The target was ribosomal protein L6 from Anaplasmataceae, a component of the bacterial 50S subunit. Its binding site spanned several helices, short stretches of strand and loops near both ends of the chain, with many basic residues among the nonpolar ones.

Target sequence: MSRVGAMPIEIPEGVQVSVDESGVTVSDAKGRTSTFSLSHGIKAVLDGKMLMLVNENKHSTKAKVMWGSYRSNINNAIRGMASGFLVEFEVNGVGYKVVHQGECLSISLGFSHSVKYVIPEGIEVKCTKPTQFTISGSDKIKVHMVAADLCSIRRYDPYKGKGIFVKGKYVYRKEVSKKK

The binder was a 70-residue miniprotein that met the site with two helices.

Starting binder: SQEELDMLERMQKGTQDWMVITYDLIEYYKENGYPDSPQKIREYSARLAELDDEFDELEDMYNAVEAAMQ

Here is the predicted structure of the unmutated complex.
């Protein structure tokens, strides 16, 4: 099987997932239901407690993108995650670390340089370790713009093993003011 | 080794996450005609092409390492 399709999503107790021709429906442990329409050649396969997304257009750039987006959105619905958008980062390299200083991130890039990045309004930062941090916010595009900015400071190079690396991407809906 | 497979898998997933981020920014600038939108679209499109190639390369490397472990 292709490596790309090998990452199944485990369905925990109390969560129900159904698959039909048009997509995936998730009923989380609190009884909330989310429906995801799958397109671009992305299909869902349910096998017991495992949900897998299969990409039938594996050379299409857009299909690869939609595949990743669908997987993240469905995984978040299964996990019952709250609203908002969150990206986790790791910095890798000797002497690399990140410190949250007031309204800025101070990013050490080895011996001779550190960079201060001003955190835009509406973005929350949490440094969990000197080499790991998260950004989050309610505006997807703003979160993604900040993520791109941060990674452009030192792009991760898989052959050298240095840079700012995305550990995971979580997508959840912001719950600001709900009218029922 | 299994360690190599795990690393390649993590790298490919990270590359896919970057493809999603980059694509979303391309579409955002296409939908909003800011003065720098043409430049941003060119920059992110070039990056997305690089990420797309990297994604396929990582899959090939994973398959090669997996086969060598037979």
């Amino acid at each position: 099987m292709s490596r790309v399709g090998a990452m199944p999503i485990e369905i925990p107790e109390g969560v129900q997932v159904s698959v039909d021709e048009s997509g995936v429906t998730v009923s989380d442990a609190k009884g909330r239901t989310s429906t995801f329409s799958l397109s671009h050649g992305i299909k869902a396969v349910l096998d017991g407690k495992m949900l897998m997304l299969v990409n039938e257009n594996k050379h299409s750039t857009k299909a690869k993108v939609m595949w990743g987006s669908y997987r993240s959105n469905i995984n978040n619905a299964i996990r019952g995650m709250a609203s908002g958008f969150l990206v986790e980062f790791e910095v890798n390299g000797v002497g690399y670390k990140v410190v949250h200083q007031g309204e800025c991130l101070s990013i050490s890039l080895g011996f001779s340089h550190s960079v201060k990045y001003v955190i835009p309004e509406g973005i929350e930062v949490k440094c969990t370790k000197p080499t790991q941090f998260t950004i989050s916010g309610s505006d997807k595009i703003k979160v993604h713009m900040v993520a791109a900015d941060l990674c452009s400071i030192r792009r991760y190079d898989p052959y050298k093993g240095k840079g700012i690396f995305v550990k995971g991407k979580y997508v959840y809906r912001k719950e600001v003011s709900k009218k029922k | 080794s299994q360690e190599e497979l795990d690393m390649l898998e993590r790298m490919q997933k990270g590359t896919q996450d970057w493809m999603v981020i980059t694509y979303d920014l391309i579409e955002y600038y296409k939908e909003n005609g800011y003065p720098d939108s043409p430049q941003k679209i060119r920059e992110y499109s070039a990056r997305l092409a690089e990420l797309d190639d990297e994604f396929d390369e990582l899959e090939d490397m994973y398959n090669a390492v997996e086969a060598a472990m037979q």

All structures were predicted, and every binding outcome was computed from them rather than measured. Each variant was made from, and compared with, the best design so far, called the parent sequence.

## Variant 1: E59R

Glu59, on the binder's second helix, only grazed the target's Ser2. With E59R, the complex was predicted to be about as stable as before, and the parent sequence stayed. Arg59 lay near the like-charged target Lys64, and binder Tyr62 lost target Arg3 while binder Asp17 gained target Val166. Glu59 probably had little to lose.

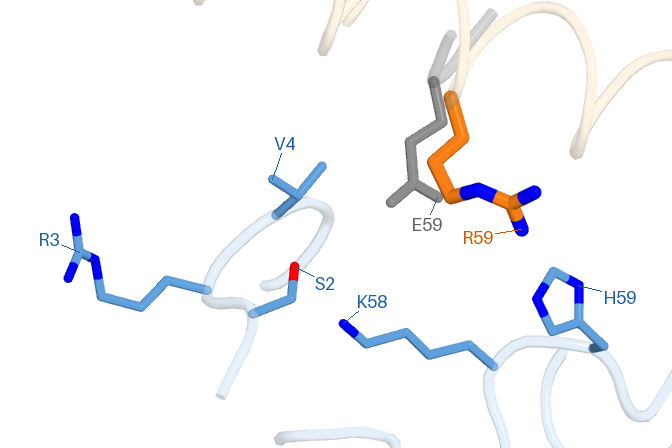
E59R near target Ser2, Arg3 and Lys58, with the old side chain gray, the new one orange and target residues blue. Here and below, any dashes link polar atoms that lie close in one sampled model; the text counts only contacts that most of the models share.

## Variant 2: M7R+E9L

On the binder's first helix, Met7 had no steady target contact, and Glu9 brushed the target's Arg3 and Met7. Binding was evaluated for M7R+E9L, which helped in the prediction, and both edits were carried forward. Arg7 also lacked a steady partner, whereas Leu9 settled against target Arg3, Val4 and Met7. That nonpolar contact was a plausible cause, though neither edit was tested alone.

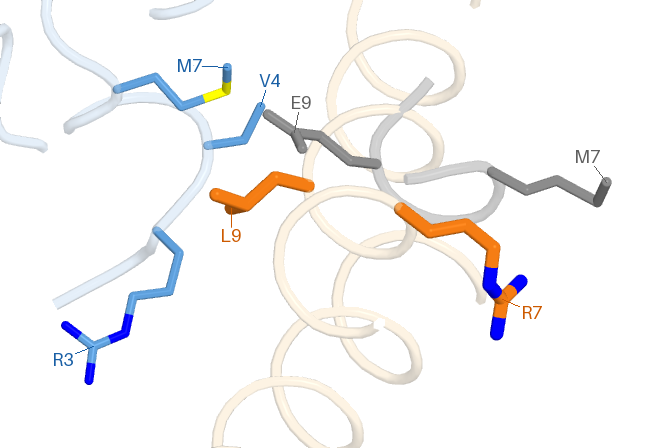
M7R+E9L, with target Arg3, Val4 and Met7.

## Variant 3: V20K

Binder Val20, in the first helix, rested on the target's helical Val65 and Gly68. Predicted binding with V20K worsened greatly, and the edit was dropped. No reliable pose emerged, so the new contacts were unknown. A long, charged lysine probably fitted poorly where a compact side chain had approached the target's backbone.

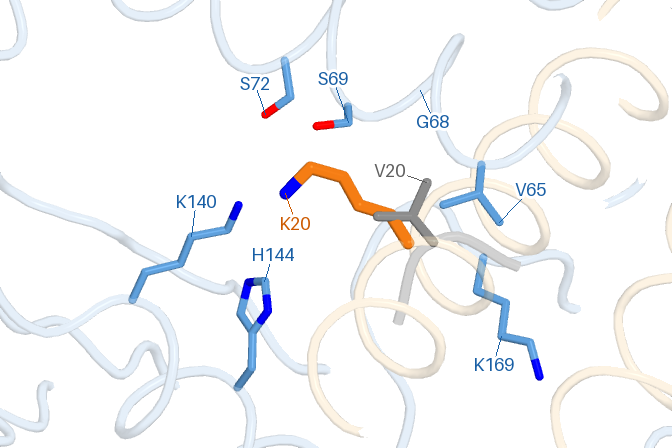
V20K, with target residues including Val65 and Gly68.

## Variant 4: N63W

Asn63, late in the binder's second helix, formed a hydrogen bond with target Arg3. When N63W was introduced into the parent sequence, modelled binding was weakened, and the edit was discarded. Trp63 lay against Arg3, but the hydrogen bond disappeared, as did a salt bridge from binder Glu66. This arginine seemed better served by polar partners.

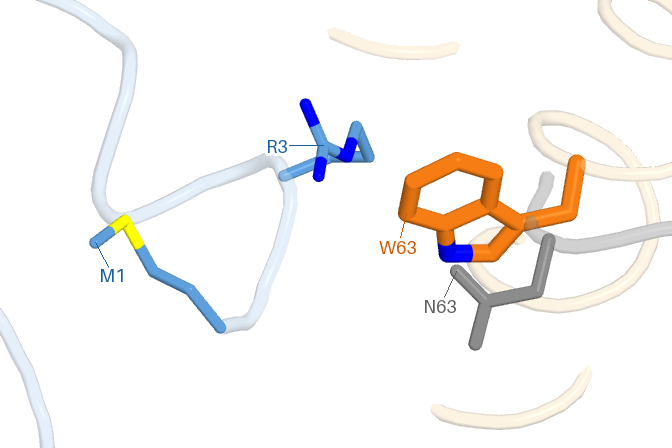
N63W beside target Met1 and Arg3.

## Variant 5: M19F

Met19, on the binder's first helix, lay across target Lys64 and Val65. As for M19F, the binder was predicted to bind far worse, and methionine stayed. The variant could not be placed with confidence. Phenylalanine is also hydrophobic, but its rigid ring may have been unable to follow a surface that flexible methionine could.

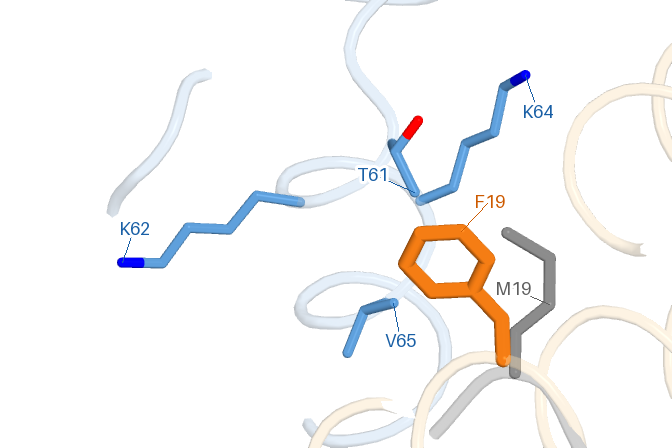
M19F laid onto the earlier design's pose, with target Thr61, Lys62, Lys64 and Val65.

## Variant 6: L9W+Y28W

Toward opposite ends of the binder's first helix, Leu9 touched target Arg3, Val4 and Met7, and Tyr28 touched target Ile141 and Met145. Introduced together, L9W+Y28W were a predicted setback for binding and were not kept. The pose was uncertain, so although excess bulk was a possible cause, neither tryptophan could be singled out.

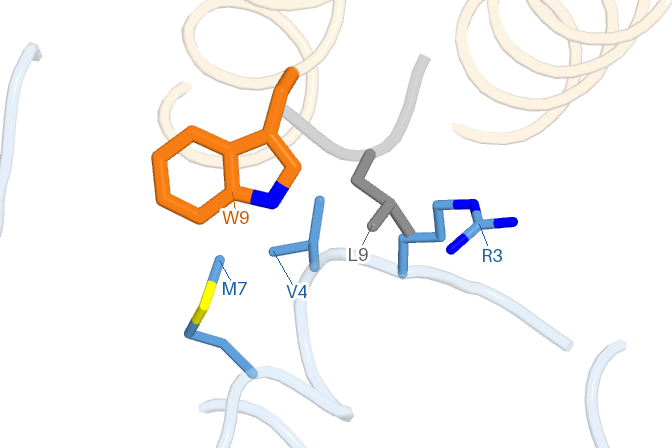
The L9W edit, with target Arg3, Val4 and Met7.

## Variant 7: W18L

Trp18, midway along the binder's first helix, leaned on target Val166. With W18L, the complex was expected to be more stable, and this variant became the parent sequence. Leu18 reached both Cys151 and Val166, and binder Ile21 gained target Ala147. The smaller side chain probably let the helix sit more snugly on this nonpolar patch.

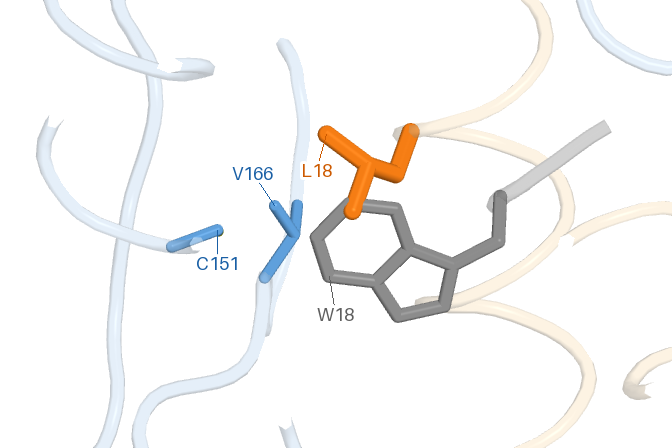
W18L against target Cys151 and Val166.

## Variant 8: Q12Y

Gln12, in the binder's first helix, touched target Val4 and hydrogen-bonded to its backbone. Q12Y neither helped nor hurt computed binding appreciably, and glutamine remained. Tyr12 contacted target Val4 and Met7 without the hydrogen bond. Other contacts shifted: Val4 exchanged binder Phe55 for Glu59 and Tyr62, and binder Glu59 paired with target Lys58. Gains and losses apparently balanced.

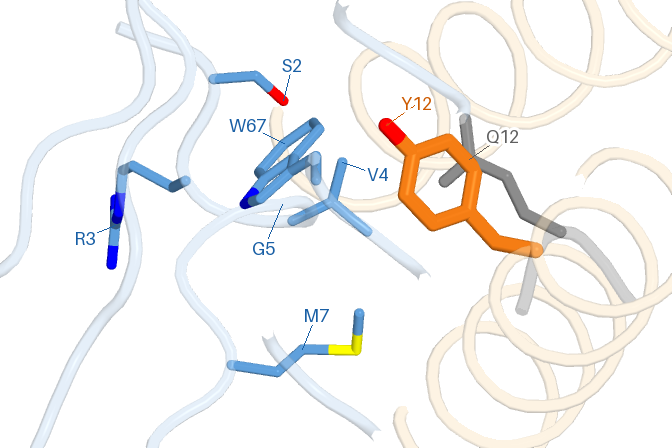
Q12Y, with target residues including Val4 and Met7.

## Variant 9: R47W

Arg47, on the binder's second helix, pressed against target Arg155, bringing two positive charges together. Predicted binding with R47W improved, and the edit was retained. Trp47 covered target Ala148, Cys151 and Arg155, although binder Val20 and Ile21 lost touch with target Ser69 and Ala147, respectively. The indole probably relieved repulsion while burying more nonpolar surface.

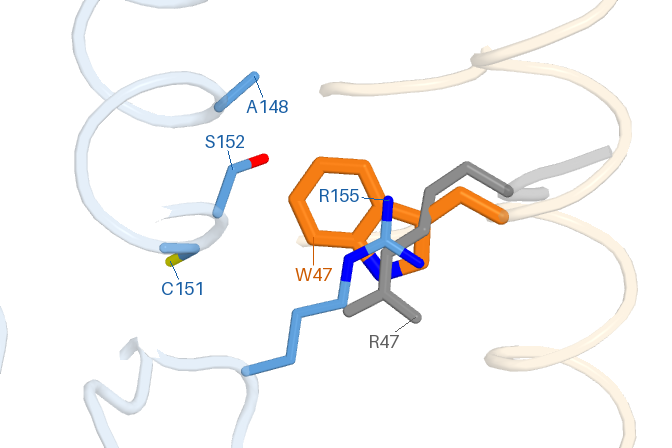
R47W, with target Ala148, Cys151, Ser152 and Arg155.

## Variant 10: V20P+D52L

Binder Val20 sat on target Val65 and Gly68, while Asp52, in the second helix, formed a hydrogen bond with target Thr61 and a salt bridge with Lys64. When V20P+D52L entered the parent sequence, predicted binding was greatly weakened, and both were set aside. Pro20 shifted to target Gly68, Ser69 and Ser72, and Leu52 touched Asp52's partners without the polar bonds. Binder Gln16 and Asp17 also lost hydrogen bonds to the target's backbone. Proline may have distorted the helix, but the effects could not be separated.

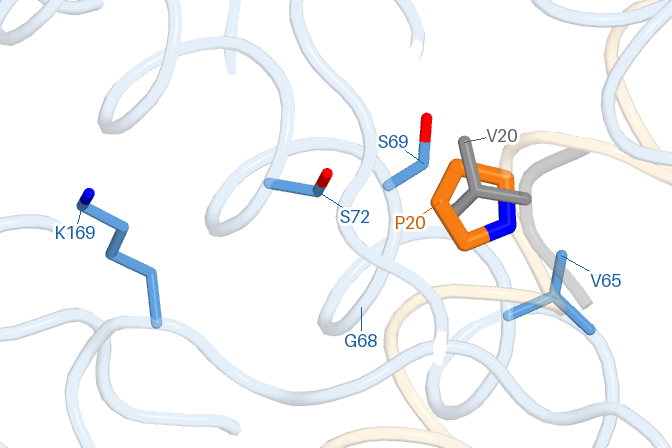
The V20P edit, with target residues including Val65, Gly68, Ser69 and Ser72.

## Variant 11: Q16L

Gln16, on the binder's first helix, touched target Gly68 and hydrogen-bonded to the backbone of Lys64. As for Q16L, the binder was expected to bind about as well as before, and the edit was not adopted. Leu16 lay against both residues, while binder Met19 lost target Val65. Nonpolar contact seemingly compensated for the missing hydrogen bond.

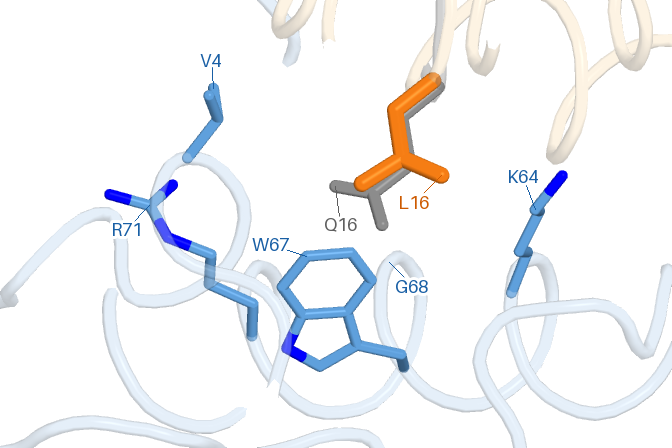
Q16L, with target residues including Lys64 and Gly68.

## Variant 12: E50Q+D52S

On the binder's second helix, Glu50 formed a salt bridge with target Arg155, and Asp52 bonded to target Thr61 and Lys64. E50Q+D52S was a neutral change for modelled binding, leaving the parent sequence in place. Gln50 scarcely reached Arg155, but Ser52 hydrogen-bonded to Thr61 and Lys64, and binder Met61 gained target Tyr159. These contacts may have offset the lost salt bridges.

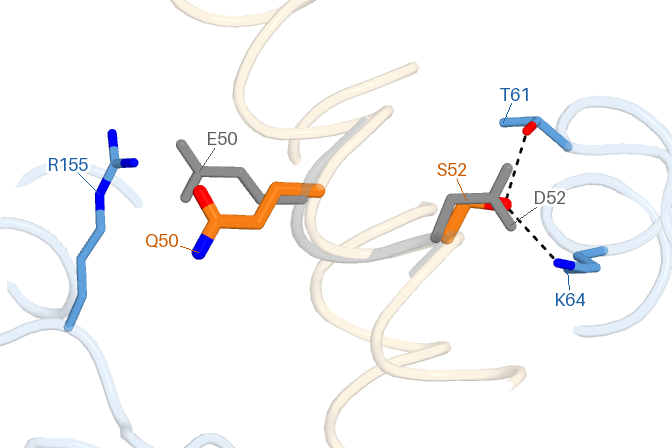
E50Q+D52S, with target Thr61, Lys64 and Arg155.

## Variant 13: K13Y

Lys13, in the binder's first helix, lay close to the like-charged target Arg71. With K13Y, the complex was predicted to be more stable, and the edit joined the parent sequence. Tyr13 nestled among target Met7, Arg71, Gly168, Tyr170 and Val171, its backbone hydrogen-bonding to Arg71. Binder Asp17 gained a salt bridge with that arginine, though it loosened against target Lys169. The ring probably filled a hollow while removing repulsion.

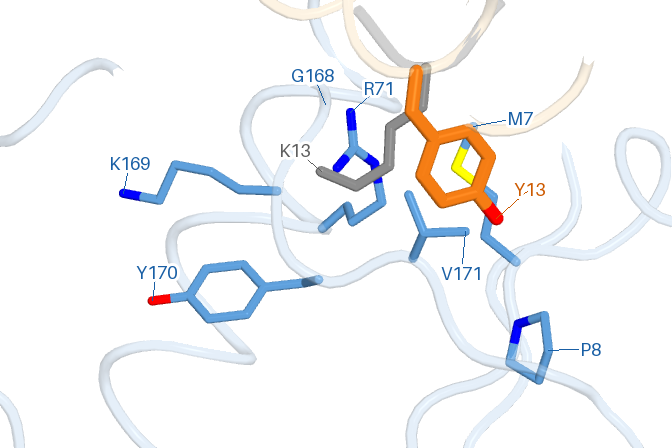
K13Y, with target residues including Met7, Arg71, Tyr170 and Val171.

## Variant 14: D24W+Y28W

Late in the binder's first helix, Asp24 formed a salt bridge with target Lys140 and a hydrogen bond with His144, while Tyr28 touched target Ile141 and Met145. D24W+Y28W hurt computed binding, and neither edit was kept. Trp28 preserved the tyrosine's contacts, but Trp24 only skimmed His144, and binder Met11 lost target Pro158. Losing Asp24's polar bonds was a likely cause, although Y28W was never tested alone.

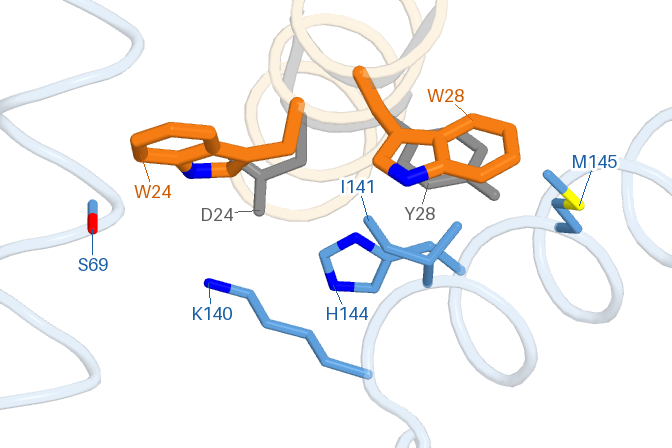
D24W+Y28W, with target residues including Lys140, Ile141, His144 and Met145.

## Variant 15: G14D

Gly14, in the binder's first helix, made glancing contact with target Val166, Lys167 and Gly168. Predicted binding with G14D worsened sharply, and glycine was retained. Asp14 touched Lys167 and hydrogen-bonded to the backbone of Gly168, but binder Leu18 lost target Cys151 and Val166, and binder Met11 lost target Tyr156. The added side chain probably propped the helix away from the surface.

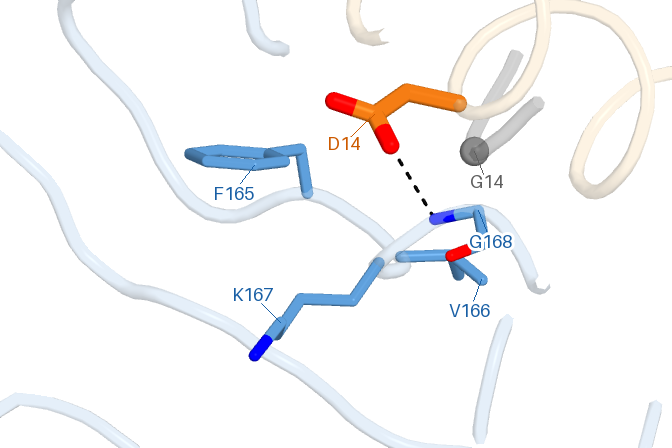
G14D beside target Phe165, Val166, Lys167 and Gly168.

## Variant 16: Q16D

Binder Gln16 still engaged target Gly68 and the Lys64 backbone, and now also hydrogen-bonded to target Arg71. When Q16D was introduced, modelled binding was weakened, and the parent sequence stood. Asp16 formed a salt bridge with Arg71 and touched target Met7, but left Lys64 and Gly68. Since leucine had been tolerated earlier, covering those residues seemed to matter more than pairing charges.

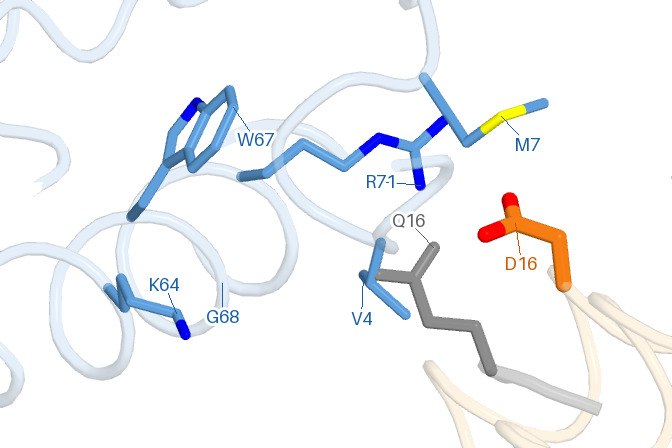
Q16D, with target residues including Met7, Lys64, Gly68 and Arg71.

## Variant 17: I21T

Ile21, on the binder's first helix, lay against target Val87 and His144. As for I21T, the binder was predicted to bind far worse, and the edit was discarded. Thr21 kept only His144, and binder Asp17 lost its salt bridge with target Arg71. The smaller, more polar side chain probably left a hydrophobic space underfilled.

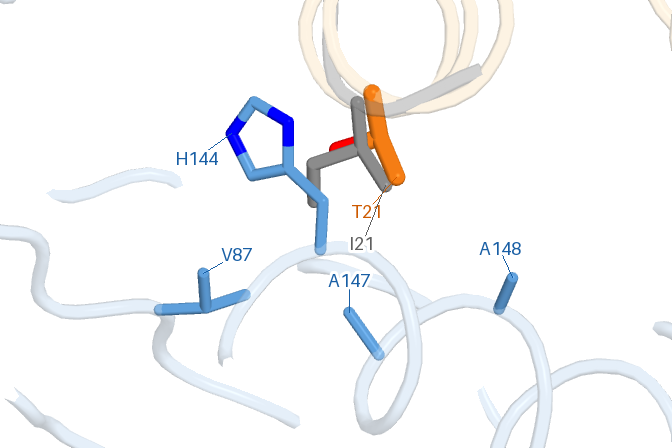
I21T, with target Val87, His144, Ala147 and Ala148.

## The resulting design

The best design overall was variant 13, carrying M7R+E9L+K13Y+W18L+R47W. It was predicted to bind far better than the starting binder, with a confidently modelled interface.

Final binder: SQEELDRLLRMQYGTQDLMVITYDLIEYYKENGYPDSPQKIREYSAWLAELDDEFDELEDMYNAVEAAMQ

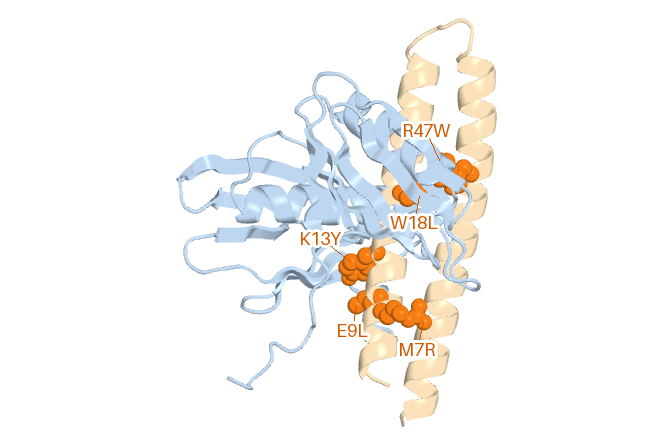
The final complex, with the target pale blue, the binder pale orange and side chains that differ from the start as orange spheres.

## What the target wanted

The predictions favored a closely fitted first helix: leucine at binder position 18 against target Cys151 and Val166, flexible methionine at 19 and compact valine at 20 against target Val65, and isoleucine at 21 against target Val87 and His144. Glycine at 14 appeared to allow this close approach, and position 16 accepted glutamine or leucine. Leucine at 9 was favored, though only in company with Arg7.

Aromatic rings were favored where binder cations had faced target arginines: tyrosine at 13 beside Arg71 and tryptophan at 47 beside Arg155. Polar side chains appeared to suit position 24 near target Lys140 and His144, position 52 near Thr61 and Lys64, and position 63 near Arg3, although the evidence at 24 and 52 came from paired edits.

The predictions argued against aromatic bulk at 19 or 63, lysine and probably proline at 20, threonine at 21, and aspartate at 14 or 16. Even on this basic surface, a new polar bond did not appear to repay the loss of close packing.